The target is a DUF4307 domain-containing protein from the Terrabacteria group: MFTVWVIWAGPGQTSHGLDTDDVGYEVVSAHRTVVHTQVSVDPGTTAKCAVQVLDKSYTIVGWKEIRVPASDQRTRSITTPVNTVSRGVTGLIHDCWVP

The starting binder is an antibody Fv, numbered sequentially along each chain: VH: QVQLVQSGAEVKKPGASVKVSCKASGYDFTDYYMNWVRQAPGQGLEWMGEIDPDDGDTYYDEKFQGRVTMTRDTSISTAYMELSRLRSDDTAVYYCARLGDDDFISLEYWGQGTTVTVSS VL: DIQMTQSPSFLSASVGDRVTITCRASQSFSNSLAWYQQKPEKAPKRLIYKASNLASGVPSRFSGSGSGTEFTLTISSLQPEDFATYYCQQFGDKGYTFGQGTKLEIK

Predicted structure:
């Protein structure tokens, strides 16, 4: 059995209460994957995240940097369409930071 | 409320170029891909390509590769589509369209359309 | 690449009729299919997304179904404002592909 949790290991616990959770993804075609994430950060803080799509060989085939705007809510649900150069098999956050 | 307002009608001669604008309002312009779709008189819808307004990355339908250029100016929330070496069969209504919030795949918001007439 | 074929290309019907329009793909793809309504001199309006989800503000007499290679749009009780051209659309490996359209006219 293979789980998404093993792939996700690493980021999320940083300054400003920054945390991430990979909710899921939908592979639409060989050209696009839609990635669903939750990003938590202290209210009023703007963050940036890199969202990635990997192929079956774990090569990055898609990459999108997004801005997480300041909000009254700590946890923000973000959906990111990522164009890919070839068919992906998973979509997740690569990293987030406070600029 | 989300609105896409396009530039006015154009009349061009064969061989010329046309540049159509699409001004967006009511949302963060860089958060959603913008698409261009055309419709020749009495014909169906034909997708031309898309642009990511955040970084300017584009993906064109093969039919238009080499003749179409899609750009944007994020300071005025405006997308552009330029079609060069116009032919009479490029006569069409050209639409800009934005992805929907619900699926980020289908085209929920559409501009009013820009009529481009190419005649000799 | 994926070709989309709608049937019928033309349909004549009366107010109150149940109408079904079919969209067939040349090969199976994700259920990312959408349906649009277009009236003369107007931009298309999205009715259905992801094959079966009703878009905001669209009357409940519209419904979508299907998966794989065959998708349908159904209008359960046709109203005067429903006479228009209908398009299916999907996002494939080469970008967006629209069906050729189905013109629905009053009988």

The site consists mostly of strands, where the target's basic Arg32 and Lys64 accompany nonpolar Val28, Val34 and Pro81. No affinity measurements underlie this account; structures and outcomes alike are predictions. Each step modifies the best design so far, the baseline.

Step 1 combines heavy-chain E50Q, D52L and Y59R in CDR-H2. Binding probably deteriorates greatly. In the baseline, heavy-chain Glu50 forms a salt bridge with target Arg32 and a hydrogen bond with Asn83. Heavy-chain Asp52 pairs with target Lys64, and heavy-chain Tyr59 rests against target His31. The variant has no reliable pose, but removing two acids and adding a cation plausibly mismatches this basic surface.

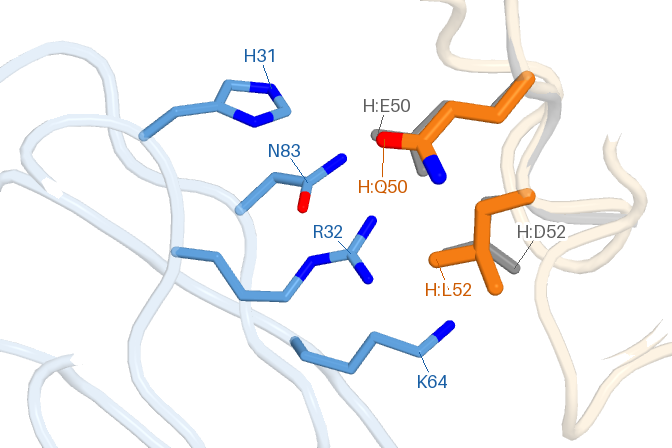
Heavy-chain E50Q and D52L overlaid on the baseline pose, with old side chains gray, new ones orange, and target His31, Arg32, Lys64 and Asn83 blue. Only one of the repeated predictions is pictured each time, with dashes for its possible hydrogen bonds; some don't hold up in repeat predictions, and the text doesn't count them.

Step 2 makes heavy-chain F104P in CDR-H3. Predicted binding strength is far below the baseline's. The phenylalanine lies against target Val34, Thr79 and Pro81; with proline, the complex cannot be modelled confidently. Proline offers less surface and restricts the backbone, and either might be costly in this version of the loop.

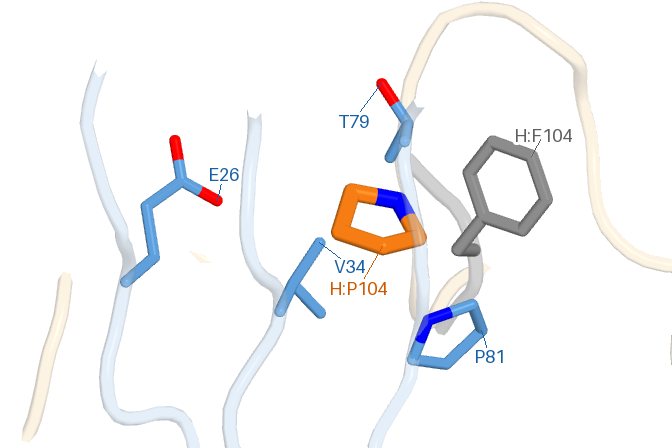
Heavy-chain F104P with target Glu26, Val34, Thr79 and Pro81.

Step 3 joins heavy-chain E50L to light-chain G92I and D93E. The modelled association deteriorates sharply. Leucine cannot reproduce the salt bridge to target Arg32. In CDR-L3, larger residues replace a glycine whose backbone bonds to target Ser29 and an aspartate touching target Ala30. No dependable pose emerges to distinguish lost charge pairing from crowding.

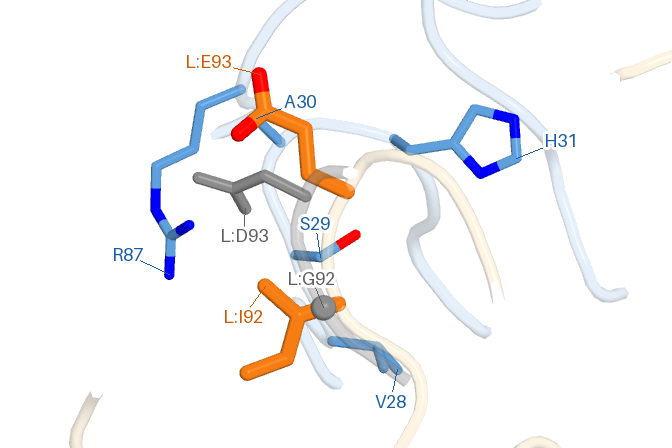
Light-chain D93E and G92I overlaid on the baseline pose, with target Val28, Ser29, Ala30, His31 and Arg87.

Step 4 introduces heavy-chain D28I, G100A and F104P. Binding probably improves, and this variant becomes the baseline. Heavy-chain Ile28 leans on target Arg67, whereas the aspartate had no stable partner. Heavy-chain Pro104 retains contact with target Val34 and makes a backbone hydrogen bond to Arg32. Elsewhere, heavy-chain Asp31 gains a salt bridge to target Arg67 and heavy-chain Leu99 meets target Pro81, while light-chain bonds to target Glu26 and Val28 disappear.

The same proline fares badly alone, so its effect depends on its companions. Heavy-chain Ala100, like the glycine before it, makes no lasting contact, but might help shape the loop.

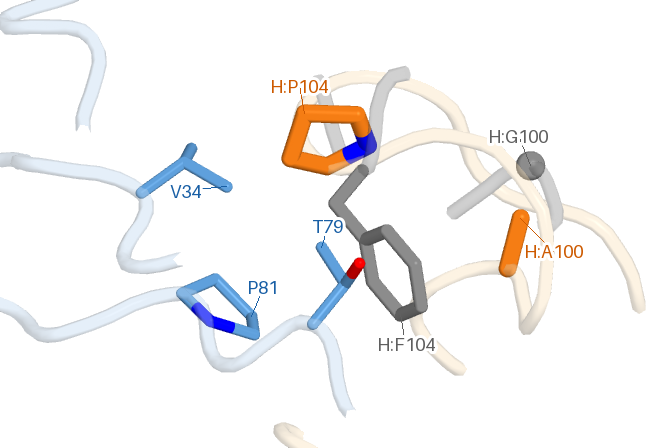
Heavy-chain F104P and G100A with target Val34, Thr79 and Pro81.

Step 5 combines heavy-chain D54T, D55N and D102E with light-chain F91Y. Predicted binding strength exceeds the baseline's, and all four replacements are kept. Heavy-chain Thr54 hydrogen-bonds to target Lys64, where aspartate only grazed Glu65. Light-chain Tyr91 adds target Val28 to its ring's contacts with Ser29 and Arg32. The other two positions have no persistent contacts before or after. Nearby, the backbone of heavy-chain Thr30 bonds to target Lys64, and heavy-chain Asp31 trades its salt bridge for a bond to the target's Arg67 backbone. Fuller engagement of the lysine may help, although no replacement is tested separately.

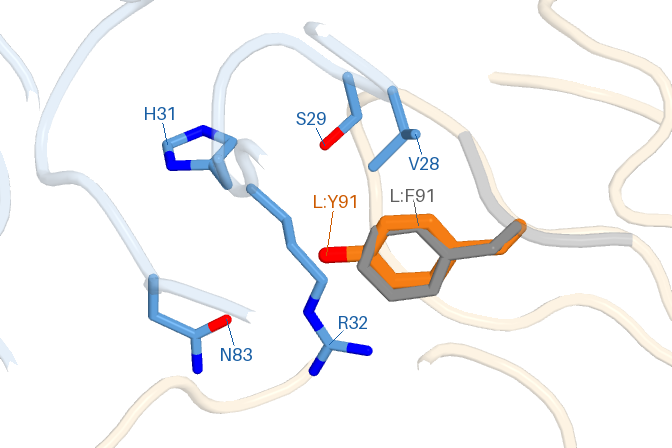
Light-chain F91Y with target Val28, Ser29, His31, Arg32 and Asn83.

Step 6 makes heavy-chain E50D. The computed association seems to hold, and the baseline keeps glutamate. Both acids pair with target Arg32 and hydrogen-bond to Asn83, suggesting that the carboxylate matters more than its exact reach.

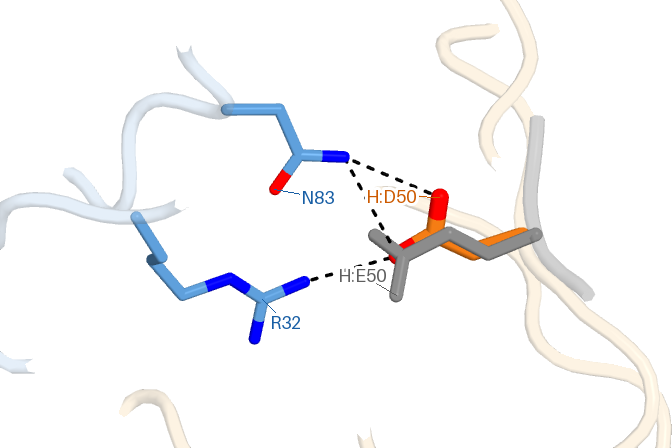
Heavy-chain E50D with target Arg32 and Asn83.

Step 7 brings together heavy-chain Y32E, Y33W and I105Y and light-chain F29T. Binding probably deteriorates severely. Heavy-chain Tyr33 normally sits among target Arg32, Lys64, Pro81, Val82 and Asn83, bonding to the backbone at Pro81 and Asn83. Tryptophan is larger and lacks the hydroxyl, so it may fit poorly. Yet heavy-chain Ile105 also touches target Val28, and heavy-chain Tyr32 brushes target Lys64. With four changes and no trustworthy pose, the cause remains open.

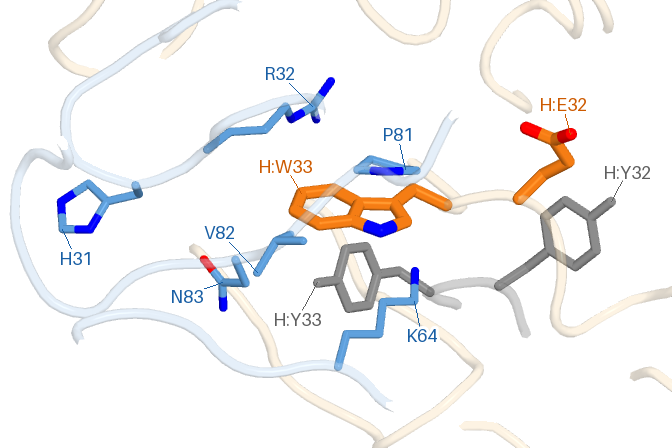
Heavy-chain Y33W and Y32E with target His31, Arg32, Lys64, Pro81, Val82 and Asn83.

Step 8 makes heavy-chain Y33F. Predicted binding strength is lower than for the baseline. The ring preserves most of its packing, but both hydrogen bonds to the target backbone vanish, as do those from heavy-chain Thr30 and Asp31. New contacts with target Arg67 and His31 apparently do not compensate. Since only a hydroxyl is removed, that group likely helps anchor CDR-H1.

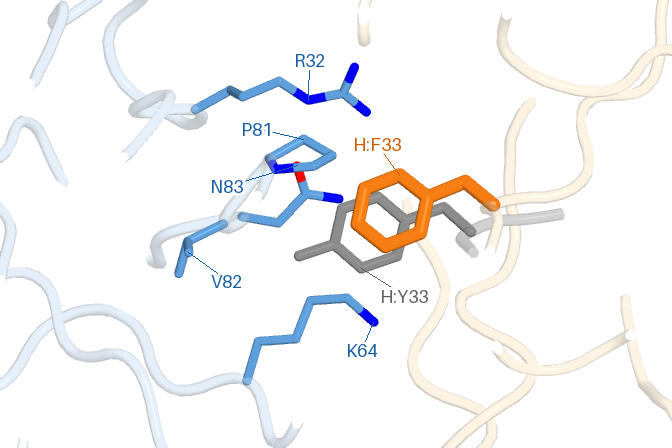
Heavy-chain Y33F with target Arg32, Lys64, Pro81, Val82 and Asn83.

Step 9 combines heavy-chain Y33E and T54D with light-chain F29I and Y91F. The modelled association deteriorates greatly, leaving no credible pose. Glutamate removes the ring that lies against target Pro81 and its neighbors, and two reversions undo replacements that reached target Lys64 and Val28. Extra negative charge near basic residues is apparently no substitute for fit.

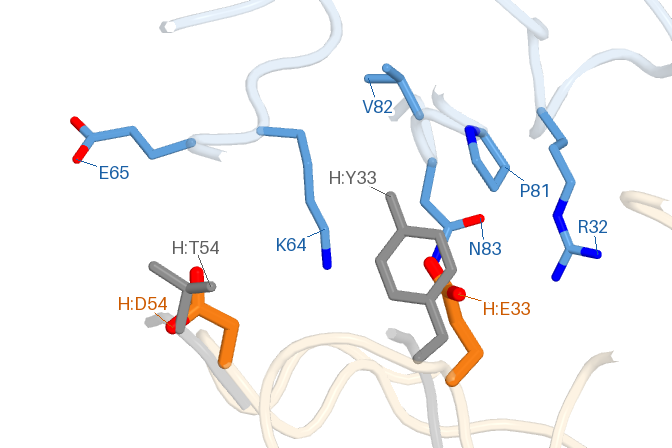
Heavy-chain Y33E and T54D with target Arg32, Lys64, Glu65, Pro81, Val82 and Asn83.

Step 10 makes the heavy-chain reversion P104F. Binding probably persists about unchanged, and proline stays. Both residues contact target Val34 and Pro81 and bond through their backbone to target Arg32; phenylalanine also reaches Thr79. The contrast with step 2 suggests that the surrounding sequence now supports an arrangement that accepts either side chain.

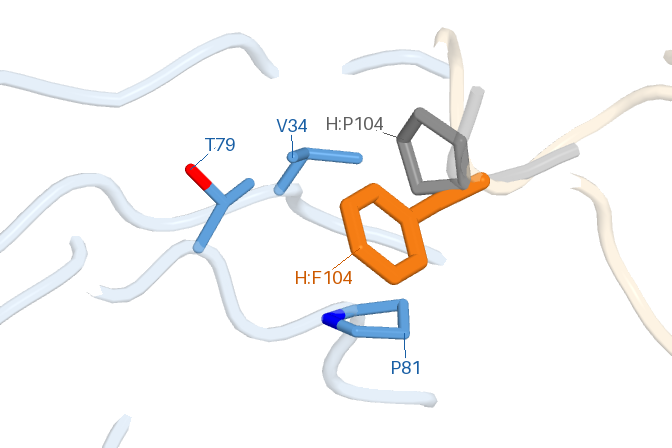
Heavy-chain P104F with target Val34, Thr79 and Pro81.

Step 11 introduces heavy-chain D31I and E50D with light-chain Y91F. Computed binding strength falls far below the baseline's. Heavy-chain Ile31 gives up target Ile66 and Arg67, bonding instead through its backbone to Lys64. Light-chain Phe91 keeps target Arg32 but loses Val28 and Ser29, and heavy-chain Tyr33 loses some packing and its bond to target Pro81. Because E50D retains its contacts and is neutral alone, suspicion falls on the other two replacements or on the combination.

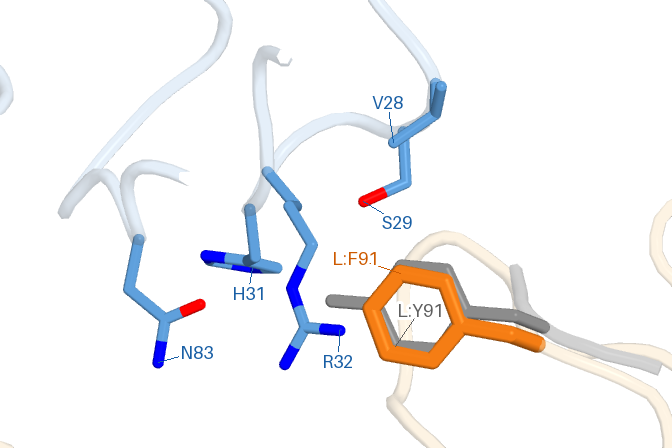
Light-chain Y91F with target Val28, Ser29, His31, Arg32 and Asn83.

Step 12 joins heavy-chain Y33T to light-chain F29K and G92Y. The predicted association deteriorates steeply, and the binder cannot be placed reliably. Threonine is presumably too short to reproduce the tyrosine's bonds to the target backbone. Light-chain Gly92 only skims target Ser29, but a ring there could crowd the interface. Light-chain Phe29 has no sustained target contact, though it might support its own loop.

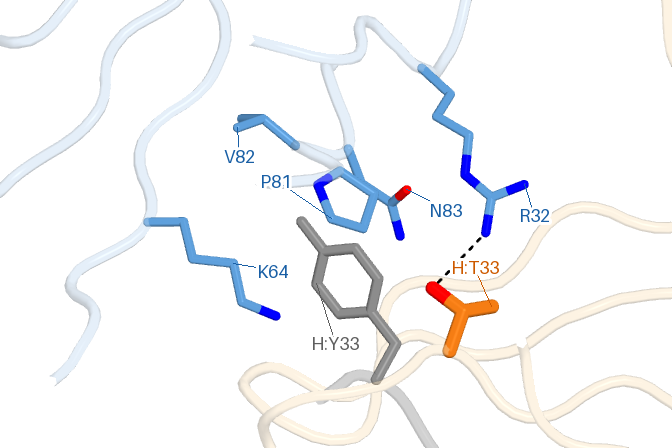
Heavy-chain Y33T with target Arg32, Lys64, Pro81, Val82 and Asn83.

Step 13 makes heavy-chain E108D in CDR-H3. Binding probably improves, and the replacement enters the baseline. Neither acid consistently touches the target, so direct contacts do not explain the result. Heavy-chain Leu99 gains packing against target Arg32 and light-chain Tyr91 bonds to target Ser29, while contacts with target Val82 and the Arg67 backbone lapse. An indirect adjustment of the loop is possible.

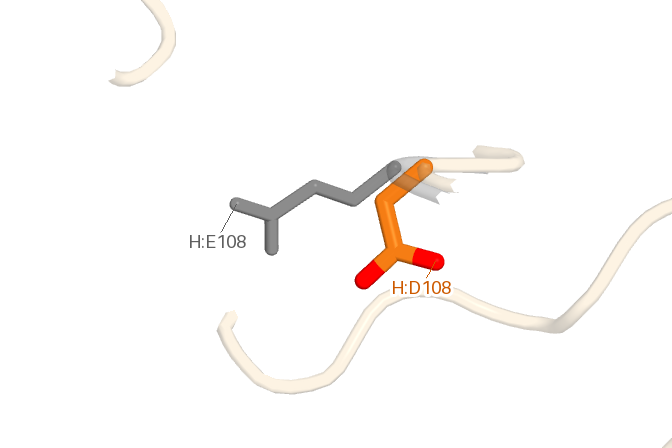
Heavy-chain E108D, with no target residue near enough to draw.

Step 14 combines heavy-chain D52Y and T54I with light-chain D93T. Expected binding strength is much lower than for the baseline. The heavy-chain replacements remove two polar partners of target Lys64. Light-chain Asp93 by now touches target Ala30, bonds to its backbone and forms a salt bridge with Arg87, a pairing unavailable to threonine. No convincing pose results, and either region could be responsible.

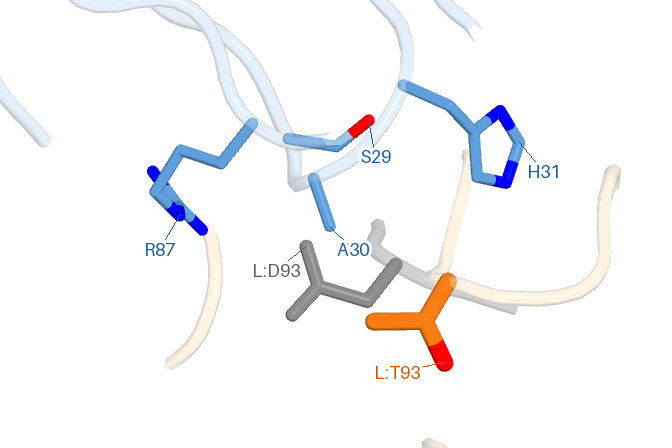
Light-chain D93T with target Ser29, Ala30, His31 and Arg87.

Step 15 makes light-chain D93S. The modelled association deteriorates greatly. Serine makes only glancing contact with target Ser29 and His31, losing the interactions with Ala30 and Arg87, and light-chain Tyr91 loses its bond to target Ser29. This single replacement suggests that polarity alone is insufficient here and that the carboxylate secures CDR-L3 against the target.

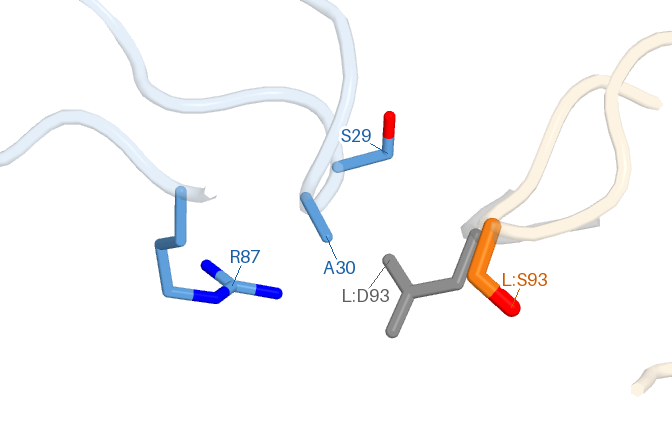
Light-chain D93S with target Ser29, Ala30 and Arg87.

The best design comes from step 13 and carries heavy-chain D28I, D54T, D55N, G100A, D102E, F104P and E108D with light-chain F91Y. Its interface is confidently modelled, and it is predicted to bind far better than the starting Fv.

Its sequence is: VH: QVQLVQSGAEVKKPGASVKVSCKASGYIFTDYYMNWVRQAPGQGLEWMGEIDPTNGDTYYDEKFQGRVTMTRDTSISTAYMELSRLRSDDTAVYYCARLADEDPISLDYWGQGTTVTVSS VL: DIQMTQSPSFLSASVGDRVTITCRASQSFSNSLAWYQQKPEKAPKRLIYKASNLASGVPSRFSGSGSGTEFTLTISSLQPEDFATYYCQQYGDKGYTFGQGTKLEIK

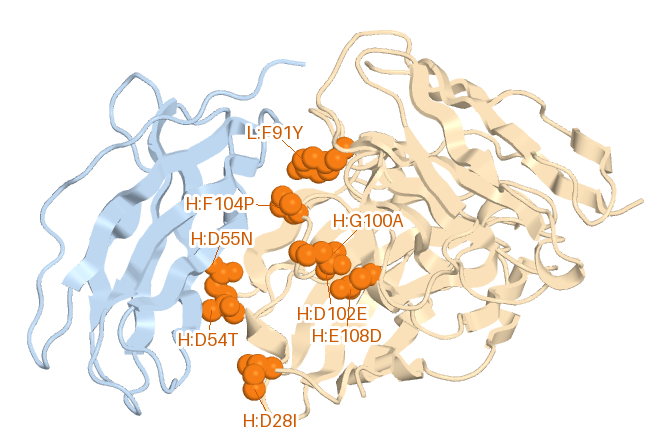
The final complex, with the target pale blue, the binder pale orange and side chains that differ from the start as orange spheres.

The predictions favor precisely placed acids opposite the target's basic residues: glutamate or aspartate at heavy-chain position 50 for Arg32, heavy-chain Asp52 for Lys64, heavy-chain Asp31 for Arg67, and light-chain Asp93 for Arg87. The last has the most direct support. They also favor tyrosine at heavy-chain position 33 and, less certainly, light-chain position 91, where a side chain can both pack and hydrogen-bond.

Around these anchors, the preferred design places heavy-chain Thr54 beside target Lys64, heavy-chain Tyr59 against target His31, and nonpolar heavy-chain Ile28 and Leu99 against target Arg67 and Pro81, respectively. Heavy-chain position 104 covers target Val34 with phenylalanine or, given suitable companions, proline, and aspartate is preferred at heavy-chain position 108 without direct contact. The changes to avoid are neutralizing the paired acids, removing the ring or hydroxyl of heavy-chain Tyr33 and, more tentatively, adding bulk at light-chain Gly92.